Mutating a nanobody against an ArsR-type helix-turn-helix protein

The target is an HTH ArsR-type domain-containing protein from Arthrobacter alpinus.

Target sequence: MCCVDRLYAKGRMMNYMPRIIRTEDPAWSDLVEAAVQALGNSVRAGVVRFLRSRPEGATKAEIRASLNILSTTLNGALDVLESTGVIKPRLRSEQGRRAIVFTLDTARCDELQQAWLDYVSGN

Starting nanobody, numbered sequentially along the chain: EVQLVESGGGLVQAGGSLRLSCVASGITVETSSLAWYRQPPGNERDWVATIFRKYTSYADSVKGRFTVSRDNAKNTLYLQMNSLEPEDTATYYCWDRHNGIWGQGTLVTVSS

Here is the predicted structure of the unmutated complex.
């Protein structure tokens, strides 16, 4: 998959998740764009929903098991969620093991959810 | 074997600039999902910036001051940090999420 395309008064390419042609709609802010990227896919939404119930976070293996999906599919979702700031990794040591645990940035996630709601409501 | 080696950290006064580098081997930076994270002393590691293909994204605290980029010919990821503040003091890490690899980090100290 690729995307997207677009942007442009200043020559900077912002997006190539491409399948909606986003014209020069002033209401389609960077925040609205990030909301669609982070939450506009069932796998990514599922990851967010799972992590909301786990403030301490979860490992990739735990997320994969909960959603019952392929590792490569989860990698793609985690790429986008991290790039939009919705999740962050943490290093945790438990029982002599170090593991990467992903936590949800709830304030960021709420911000993106509100931006999308505002957009679709005409505000 | 995937390796990420950061460099460019150091001591800088508030208002100054630094450019960090992360030289990668075992992956192709152009097609990888790479990020900068930072760990302030005594605190948890925080996301700073991500680059994936042509997409870039930034934490609100650094937006407008930091720029992530890469040089595909040198297989190197960069973080240009401008208008540095004491709150930017941290060890900065390059992260390859697909392989689960962190670099060793480079320390940035911003004095007032």
């Amino acid at each position: 998959m690729c995307c997207v395309d677009r942007l442009y008064a200043k020559g900077r390419m912002m997006n190539y998740m491409p399948r909606i042609i986003r014209t020069e709609d002033p209401a389609w802010s960077d925040l609205v764009e990030a909301a669609v990227q982070a939450l506009g896919n069932s796998v990514r939404a599922g990851v967010v929903r799972f992590l909301r119930s786990r403030p301490e976070g979860a490992t990739k293996a735990e997320i994969r098991a909960s959603l019952n999906i392929l590792s490569t599919t989860l990698n793609g979702a985690l790429d986008v969620l991290e790039s939009t700031g919705v999740i962050k990794p943490r290093l945790r040591s438990e029982q002599g093991r170090r593991a990467i645990v992903f936590t949800l940035d709830t304030a960021r996630c709420d911000e993106l959810q509100q931006a999308w709601l505002d957009y679709v409501s005409g505000n | 074997e995937v390796q990420l080696v950061e460099s460019g950290g150091g001591l800088v006064q508030a208002g100054g600039s630094l450019r960090l580098s992360c030289v990668a081997s075992g992956i192709t930076v152009e097609t990888s999902s790479l990020a900068w994270y930072r760990q302030p002393p005594g605190n948890e590691r925080d996301w700073v910036a991500t680059i994936f293909r042509k997409y870039t994204s930034y934490a609100d605290s650094v937006k407008g001051r930091f720029t992530v980029s890469r040089d595909n010919a040198k297989n190197t990821l960069y973080l240009q940090m401008n208008s540095l503040e004491p709150e930017d003091t941290a060890t900065y890490y390059c992260w390859d999420r697909h392989n689960g690899i962190w670099g060793q980090g480079t320390l940035v100290t911003v004095s007032s």

All structures here are computed, and so is every verdict on whether a mutation helps, harms or leaves binding alone; nothing is measured.

Trial 1 mutates the nanobody's Ala35 to Arg in CDR1, and the result is a poorer predicted binder. A small side chain becomes long and positively charged, but neither version is placed reliably on the target, so contacts cannot explain the loss. The starting design remains the template, the best design so far, on which each trial is built.

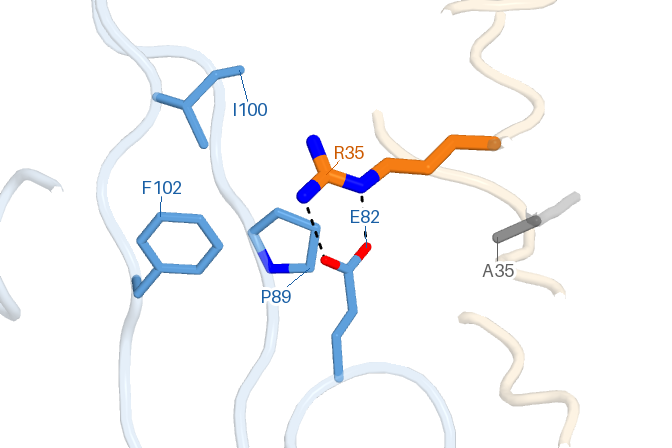
Ala35 to Arg near target Glu82, Pro89, Ile100 and Phe102, with the old side chain gray, the new one orange and target residues blue. Dashes in these pictures mark polar contacts in a single prediction; only those that persist from model to model count as bonds in the text.

Trial 2 changes Arg53 to His and Tyr55 to Asn, both in CDR2. Predicted binding is about the same. The loop gives up a positive charge and a large aromatic ring, while the binding mode stays uncertain. The template is unchanged.

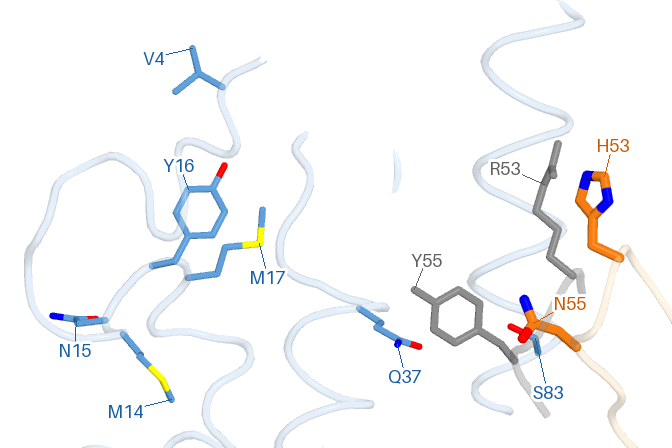
Arg53 to His and Tyr55 to Asn, with target residues including Met14, Asn15, Gln37 and Ser83.

Trial 3, Ser33 to Arg in CDR1, is inferior by the score. Arginine adds bulk and charge where there was a small hydroxyl group, but without a dependable model of the complex the cause is unknown. The mutation is dropped.

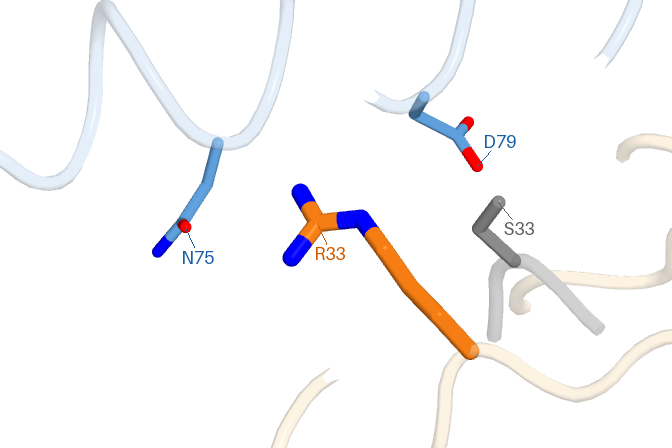
Ser33 to Arg beside target Asn75 and Asp79.

Trial 4 pairs Arg53 to Gly in CDR2 with His98 to Val in CDR3, for a predicted loss. Both remove side chains capable of hydrogen bonding, and glycine also makes a loop more flexible. The docking remains unresolved, and neither mutation is kept.

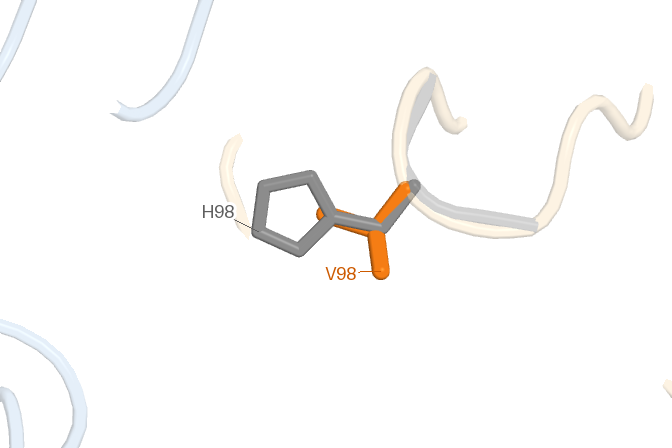
His98 to Val, with the old binder laid onto the new pose and no target residue close enough to draw.

Trial 5 changes Arg97 to Gln in CDR3 and gives a poorer predicted binder. Glutamine can still form hydrogen bonds but has no charge. That charge may be useful, although there are no trustworthy contacts to show how. Arg97 stays.

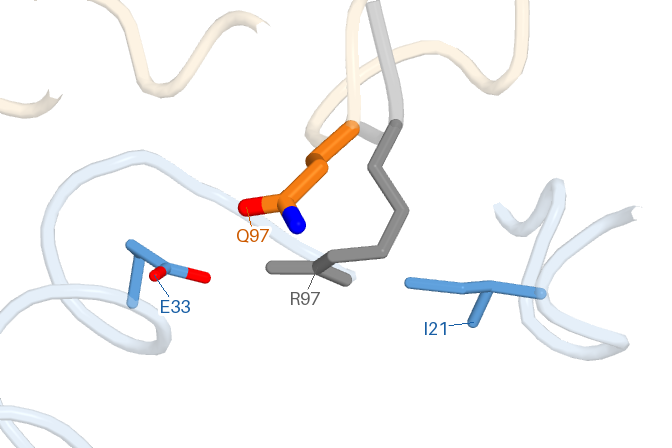
Arg97 to Gln with target Ile21 and Glu33, the old binder laid onto the new pose.

Trial 6 combines Thr50 to His in CDR2 with Trp95 to Met and Arg97 to Ser in CDR3. The variant is inferior by the score. It too lacks Arg97, but with three mutations and no settled orientation, the loss cannot be assigned. The starting design is still the template.

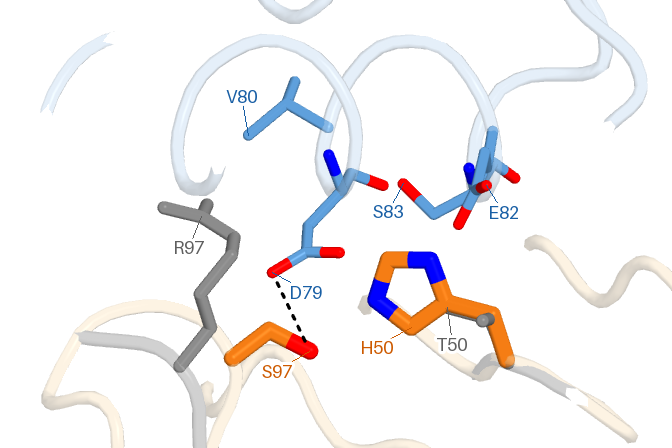
Arg97 to Ser and Thr50 to His with target Asp79, Val80, Glu82 and Ser83, the old binder laid onto the new pose.

Trial 7 changes Ser33 to Asn in CDR1, along with Lys54 to Ile and Tyr55 to Phe in CDR2. The predicted gain is large, and the nanobody now takes up a well-defined position. Asn33 rests against the target's Asp79 and hydrogen bonds to it, while Ile54 only grazes the target's Glu33. Phe55 lies against target Glu33, Ala34, Gln37, Ser83 and Thr84, bridging helical stretches that are far apart in sequence. A ring without tyrosine's hydroxyl may fit this patch more easily, since a buried hydroxyl needs a hydrogen-bond partner. This trial cannot divide the credit, and all three mutations enter the new template.

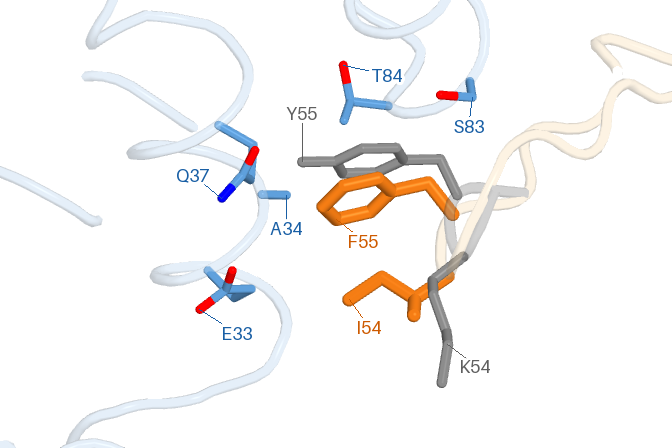
Tyr55 to Phe and Lys54 to Ile with target Glu33, Ala34, Gln37, Ser83 and Thr84, the old binder laid onto the new pose.

Trial 8 makes Phe52 to Leu in CDR2 and Arg97 to Phe in CDR3, yielding a far poorer predicted binder. In the template, Phe52 leans on target Asp79. Arg97 forms salt bridges with target Asp79 and Glu82, hydrogen bonds to the side chain and backbone of Asn75, and touches Leu78 and Phe102. Phenylalanine cannot supply those polar bonds, which plausibly explains why the complex becomes uncertain, though Leu52 may contribute. Both mutations are discarded.

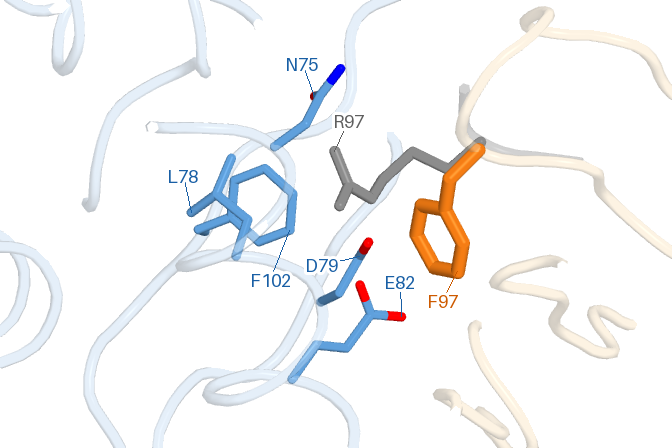
Arg97 to Phe with target Asn75, Leu78, Asp79, Glu82 and Phe102, the variant laid onto the template's pose.

Trial 9 introduces Phe55 to Arg and Tyr58 to Ser in CDR2, plus Trp95 to Lys in CDR3. A large predicted loss follows. The template has Phe55 in its helical patch, Trp95 against target Ile100, and Tyr58 just brushing target Lys88. The variant has no reliable placement, perhaps because flexible, charged side chains are poor substitutes for the broad rings at 55 and 95. The template stands.

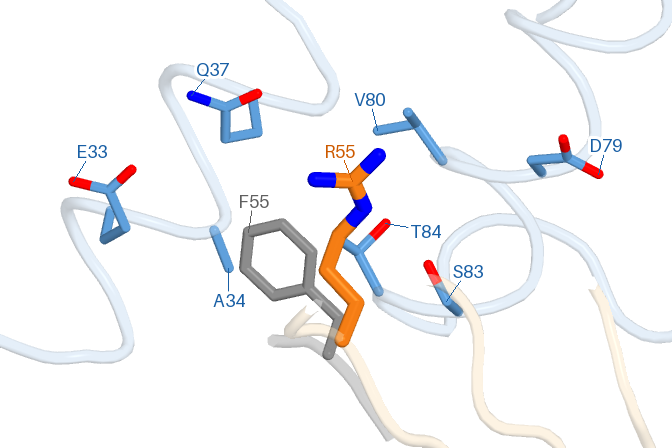
Phe55 to Arg with target residues including Glu33, Ala34, Gln37, Ser83 and Thr84, the variant laid onto the template's pose.

Trial 10 takes Asn33 to Ser, Phe55 to Tyr and, in CDR3, Gly100 to Glu. It is inferior by the score, and the nanobody shifts on the target. Ser33 still hydrogen bonds to target Asp79 but nestles against it less, and Tyr55 retains only Ser83 from the patch that Phe55 covered. Glu100 makes a salt bridge with target Lys60, where glycine had no lasting contact. The nanobody's His98 backbone also bonds to Lys60, and its Trp102 reaches target Ile100. However, its Trp47 leaves target Lys88, and its Ser57 loses both Ser83 and a hydrogen bond to the Glu82 backbone. The new contacts apparently fail to repay those losses, and none of the mutations is carried forward.

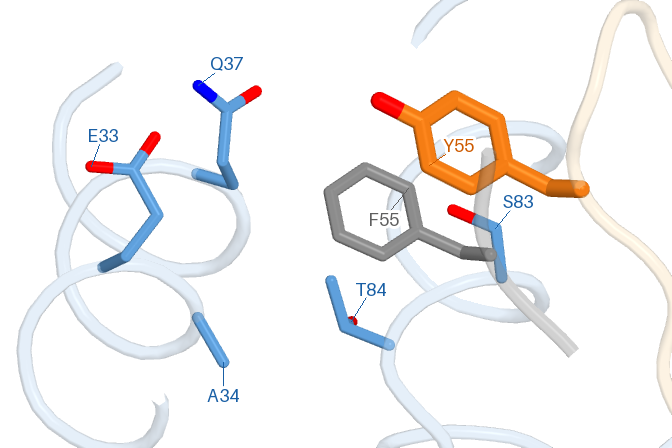
Phe55 to Tyr with target Glu33, Ala34, Gln37, Ser83 and Thr84.

Trial 11, Phe55 to Leu with Ser57 to Tyr in CDR2, produces a far poorer predicted binder. Leucine is hydrophobic but lacks the flat face that Phe55 presents to the helices. Ser57 sits against target Ser83 and hydrogen bonds to the Glu82 backbone, a close approach that may leave no room for tyrosine. Either change could account for the loss of a defined binding mode, and the template keeps both residues.

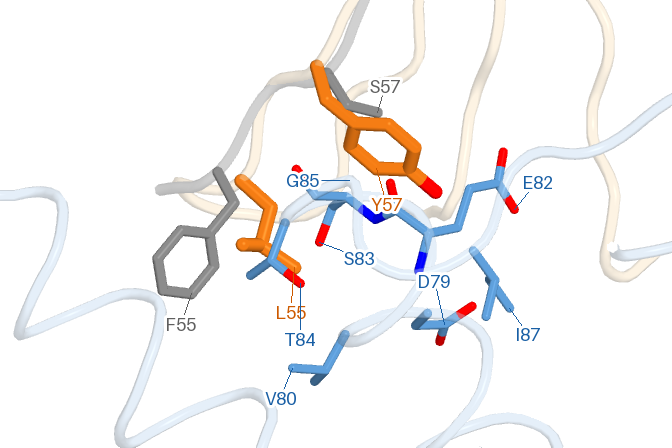
Phe55 to Leu and Ser57 to Tyr with target residues including Glu82, Ser83, Thr84 and Gly85, the variant laid onto the template's pose.

Trial 12 changes Ile54 to Lys, and the variant is a better predicted binder. Isoleucine hardly reaches the target's Glu33, whereas lysine lies along it and forms a salt bridge. Length and positive charge both suit this acidic neighbor. The mutation restores the starting residue, suggesting that trial 7 gained in spite of Ile54. The template now carries Asn33, Lys54 and Phe55.

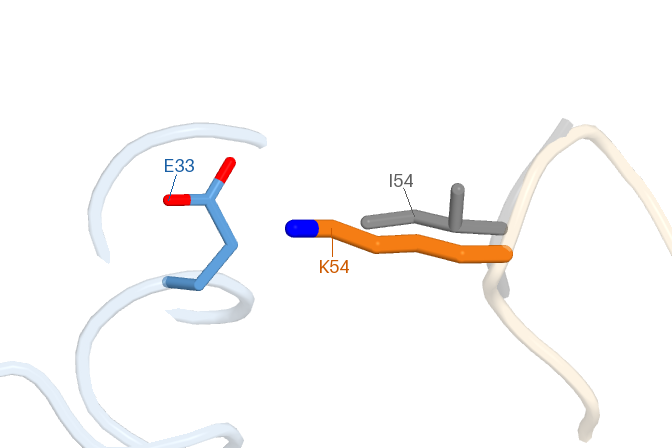
Ile54 to Lys beside target Glu33.

Trial 13 pairs Thr50 to Asn in CDR2 with His98 to Glu in CDR3. The outcome is a large predicted loss. In the template, Thr50 hydrogen bonds to target Glu82 and fits against Glu82 and Ser83, while His98 touches target Asn75 and Asp79 and hydrogen bonds to the latter. The variant cannot be placed with confidence. Repulsion between Glu98 and Asp79 is a likely cause, though losing threonine's compact, branched shape may also matter. Neither mutation is adopted.

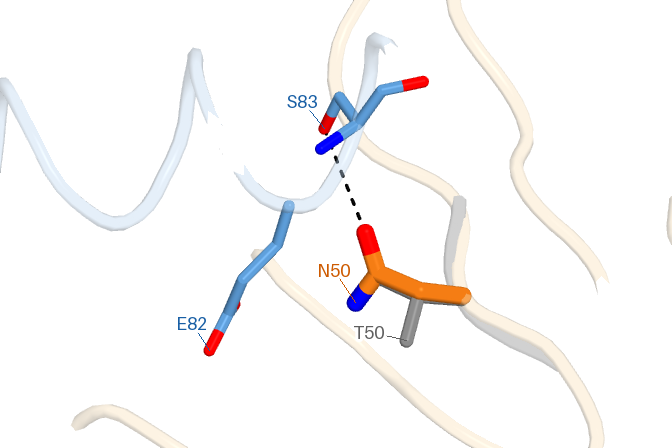
Thr50 to Asn beside target Glu82 and Ser83.

Trial 14, Phe55 to Gly, is far inferior by the score. The contacts with target Glu33, Ala34, Gln37, Ser83 and Thr84 vanish, glycine finds no steady partner, and the nanobody docks differently. Because the mutation is made alone, it shows that this template depends on position 55. The ring probably anchors CDR2, and glycine's flexibility may add to the cost. Phe55 stays.

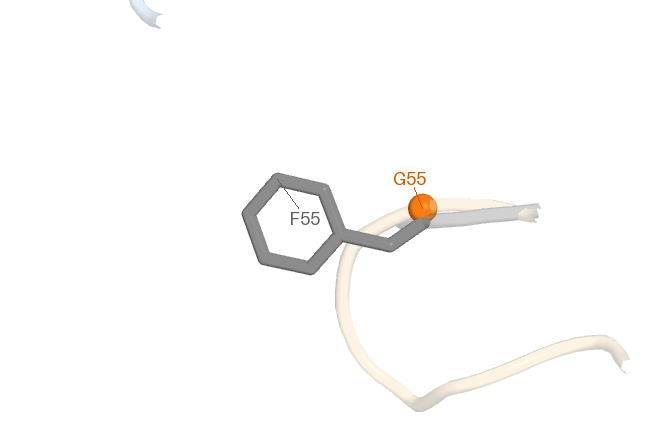
Phe55 to Gly, with the old binder laid onto the new pose and no target residue close enough to draw.

Trial 15 makes Phe52 to Tyr and Arg53 to Phe in CDR2, giving a poorer predicted binder. Tyr52 keeps the contact with target Asp79 and adds Val80. Position 53 trades a faint contact with target Gln37 for an equally faint one with Asn15, and the nanobody's Phe55 loses touch with target Glu33. The added aromatic bulk may disturb the seating of the loop, but the contacts explain this result only weakly. The template is retained.

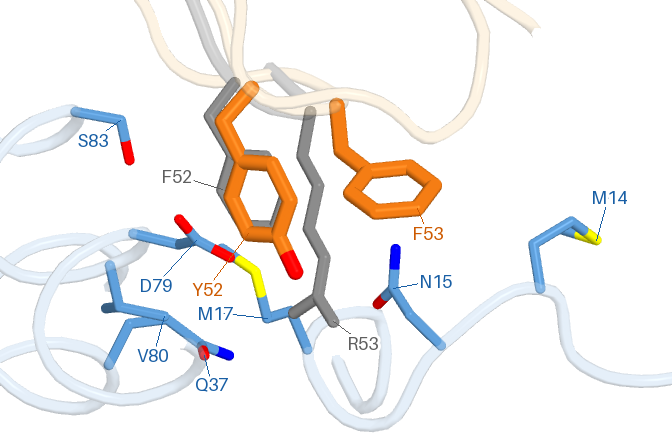
Phe52 to Tyr and Arg53 to Phe, with target residues including Asn15, Gln37, Asp79 and Val80.

Trial 16 combines Thr50 to Val, Lys54 to Glu and Arg97 to Ala. Predicted binding falls steeply, and no dependable complex emerges. Valine lacks the hydroxyl that Thr50 offers target Glu82. Glu54 would face target Glu33 with a like charge, and Ala97 cannot reproduce arginine's bonds to Asn75, Asp79 and Glu82. Each mutation removes a partner for an acidic target residue, so any of them could be responsible. All are discarded.

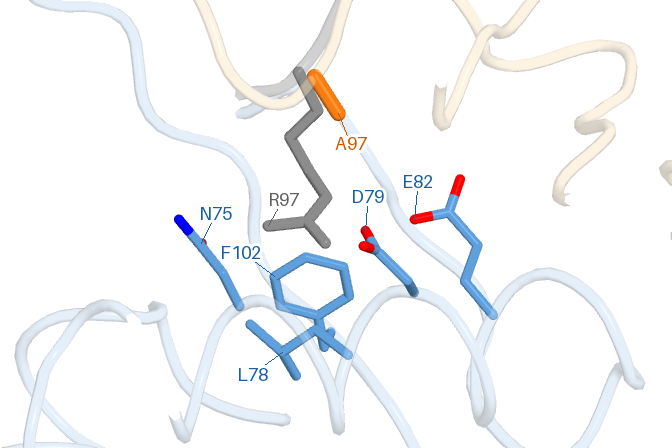
Arg97 to Ala with target Asn75, Leu78, Asp79, Glu82 and Phe102, the variant laid onto the template's pose.

Trial 17 changes Asn33 to Ser and Arg53 to Gln, and it is superior by the score. Ser33 still touches target Asp79, though without the hydrogen bond. Gln53 has no persistent contact, where arginine skimmed target Gln37. Elsewhere, the nanobody's Ser57 gains a backbone-to-backbone hydrogen bond with target Ser83, while its Arg97 loses the Glu82 salt bridge and the bond to the Asn75 backbone. Closer seating of CDR2 may outweigh those losses, but the contacts do not settle the matter or single out either mutation. Both are kept.

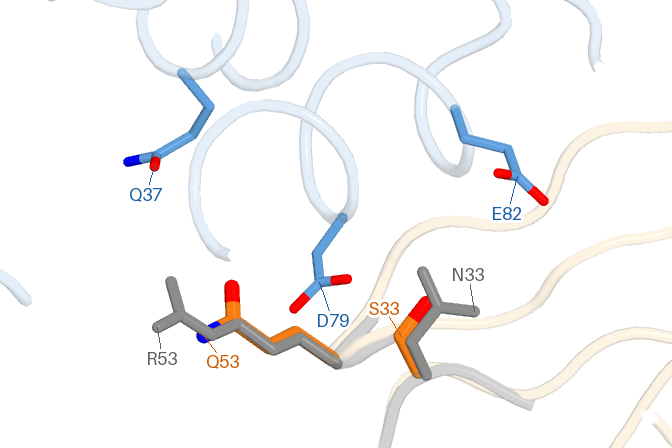
Asn33 to Ser and Arg53 to Gln with target Gln37, Asp79 and Glu82.

The design from trial 17 is the best overall, a far better predicted binder than the start, with a confidently modelled interface. Positions 33 and 54 have returned to their original residues, so the only net mutations are Arg53 to Gln and Tyr55 to Phe.

Final sequence: EVQLVESGGGLVQAGGSLRLSCVASGITVETSSLAWYRQPPGNERDWVATIFQKFTSYADSVKGRFTVSRDNAKNTLYLQMNSLEPEDTATYYCWDRHNGIWGQGTLVTVSS

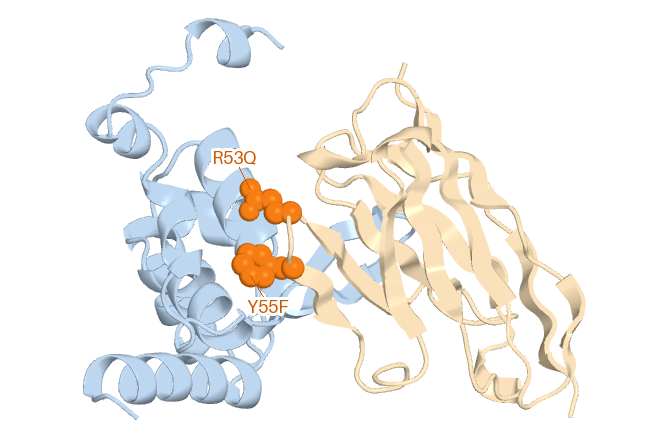
The final complex, with the target pale blue, the nanobody pale orange and the side chains that differ from the start as orange spheres.

Against this target, the predictions favor a binder that combines an aromatic anchor with partners for the acidic side chains on the helices. The anchor is Phe55, spanning target Glu33, Ala34, Gln37, Ser83 and Thr84. Beside it, a positive Lys54 suits target Glu33. These two positions have the clearest support, because each is tested alone in a well-defined complex.

Around target Asp79 and Glu82, the models favor hydrogen-bond donors and positive charge: Thr50 for Glu82, and Arg97 and His98 for Asp79 and nearby Asn75. Phe52 covers target Asp79 and Val80, and a small Ser33 suffices beside Asp79. A small Ser57 lies close to target Ser83, where it and Thr56 make backbone hydrogen bonds. Position 53 does not need a direct contact. On the target's strands, the nanobody's Trp95 meets Ile100, Trp47 meets Lys88 and Pro89, and Trp102 and Arg45 meet Leu91, while Glu44 hydrogen bonds to Ser93; these framework contacts go untested by mutation.

The predictions argue against removing the ring at 55 or the arginine at 97. From combined mutations, they also caution against acidic residues at 54 or 98, bulk at 57, loss of the hydroxyl at 50, and a new salt bridge gained at the expense of the fit of CDR2.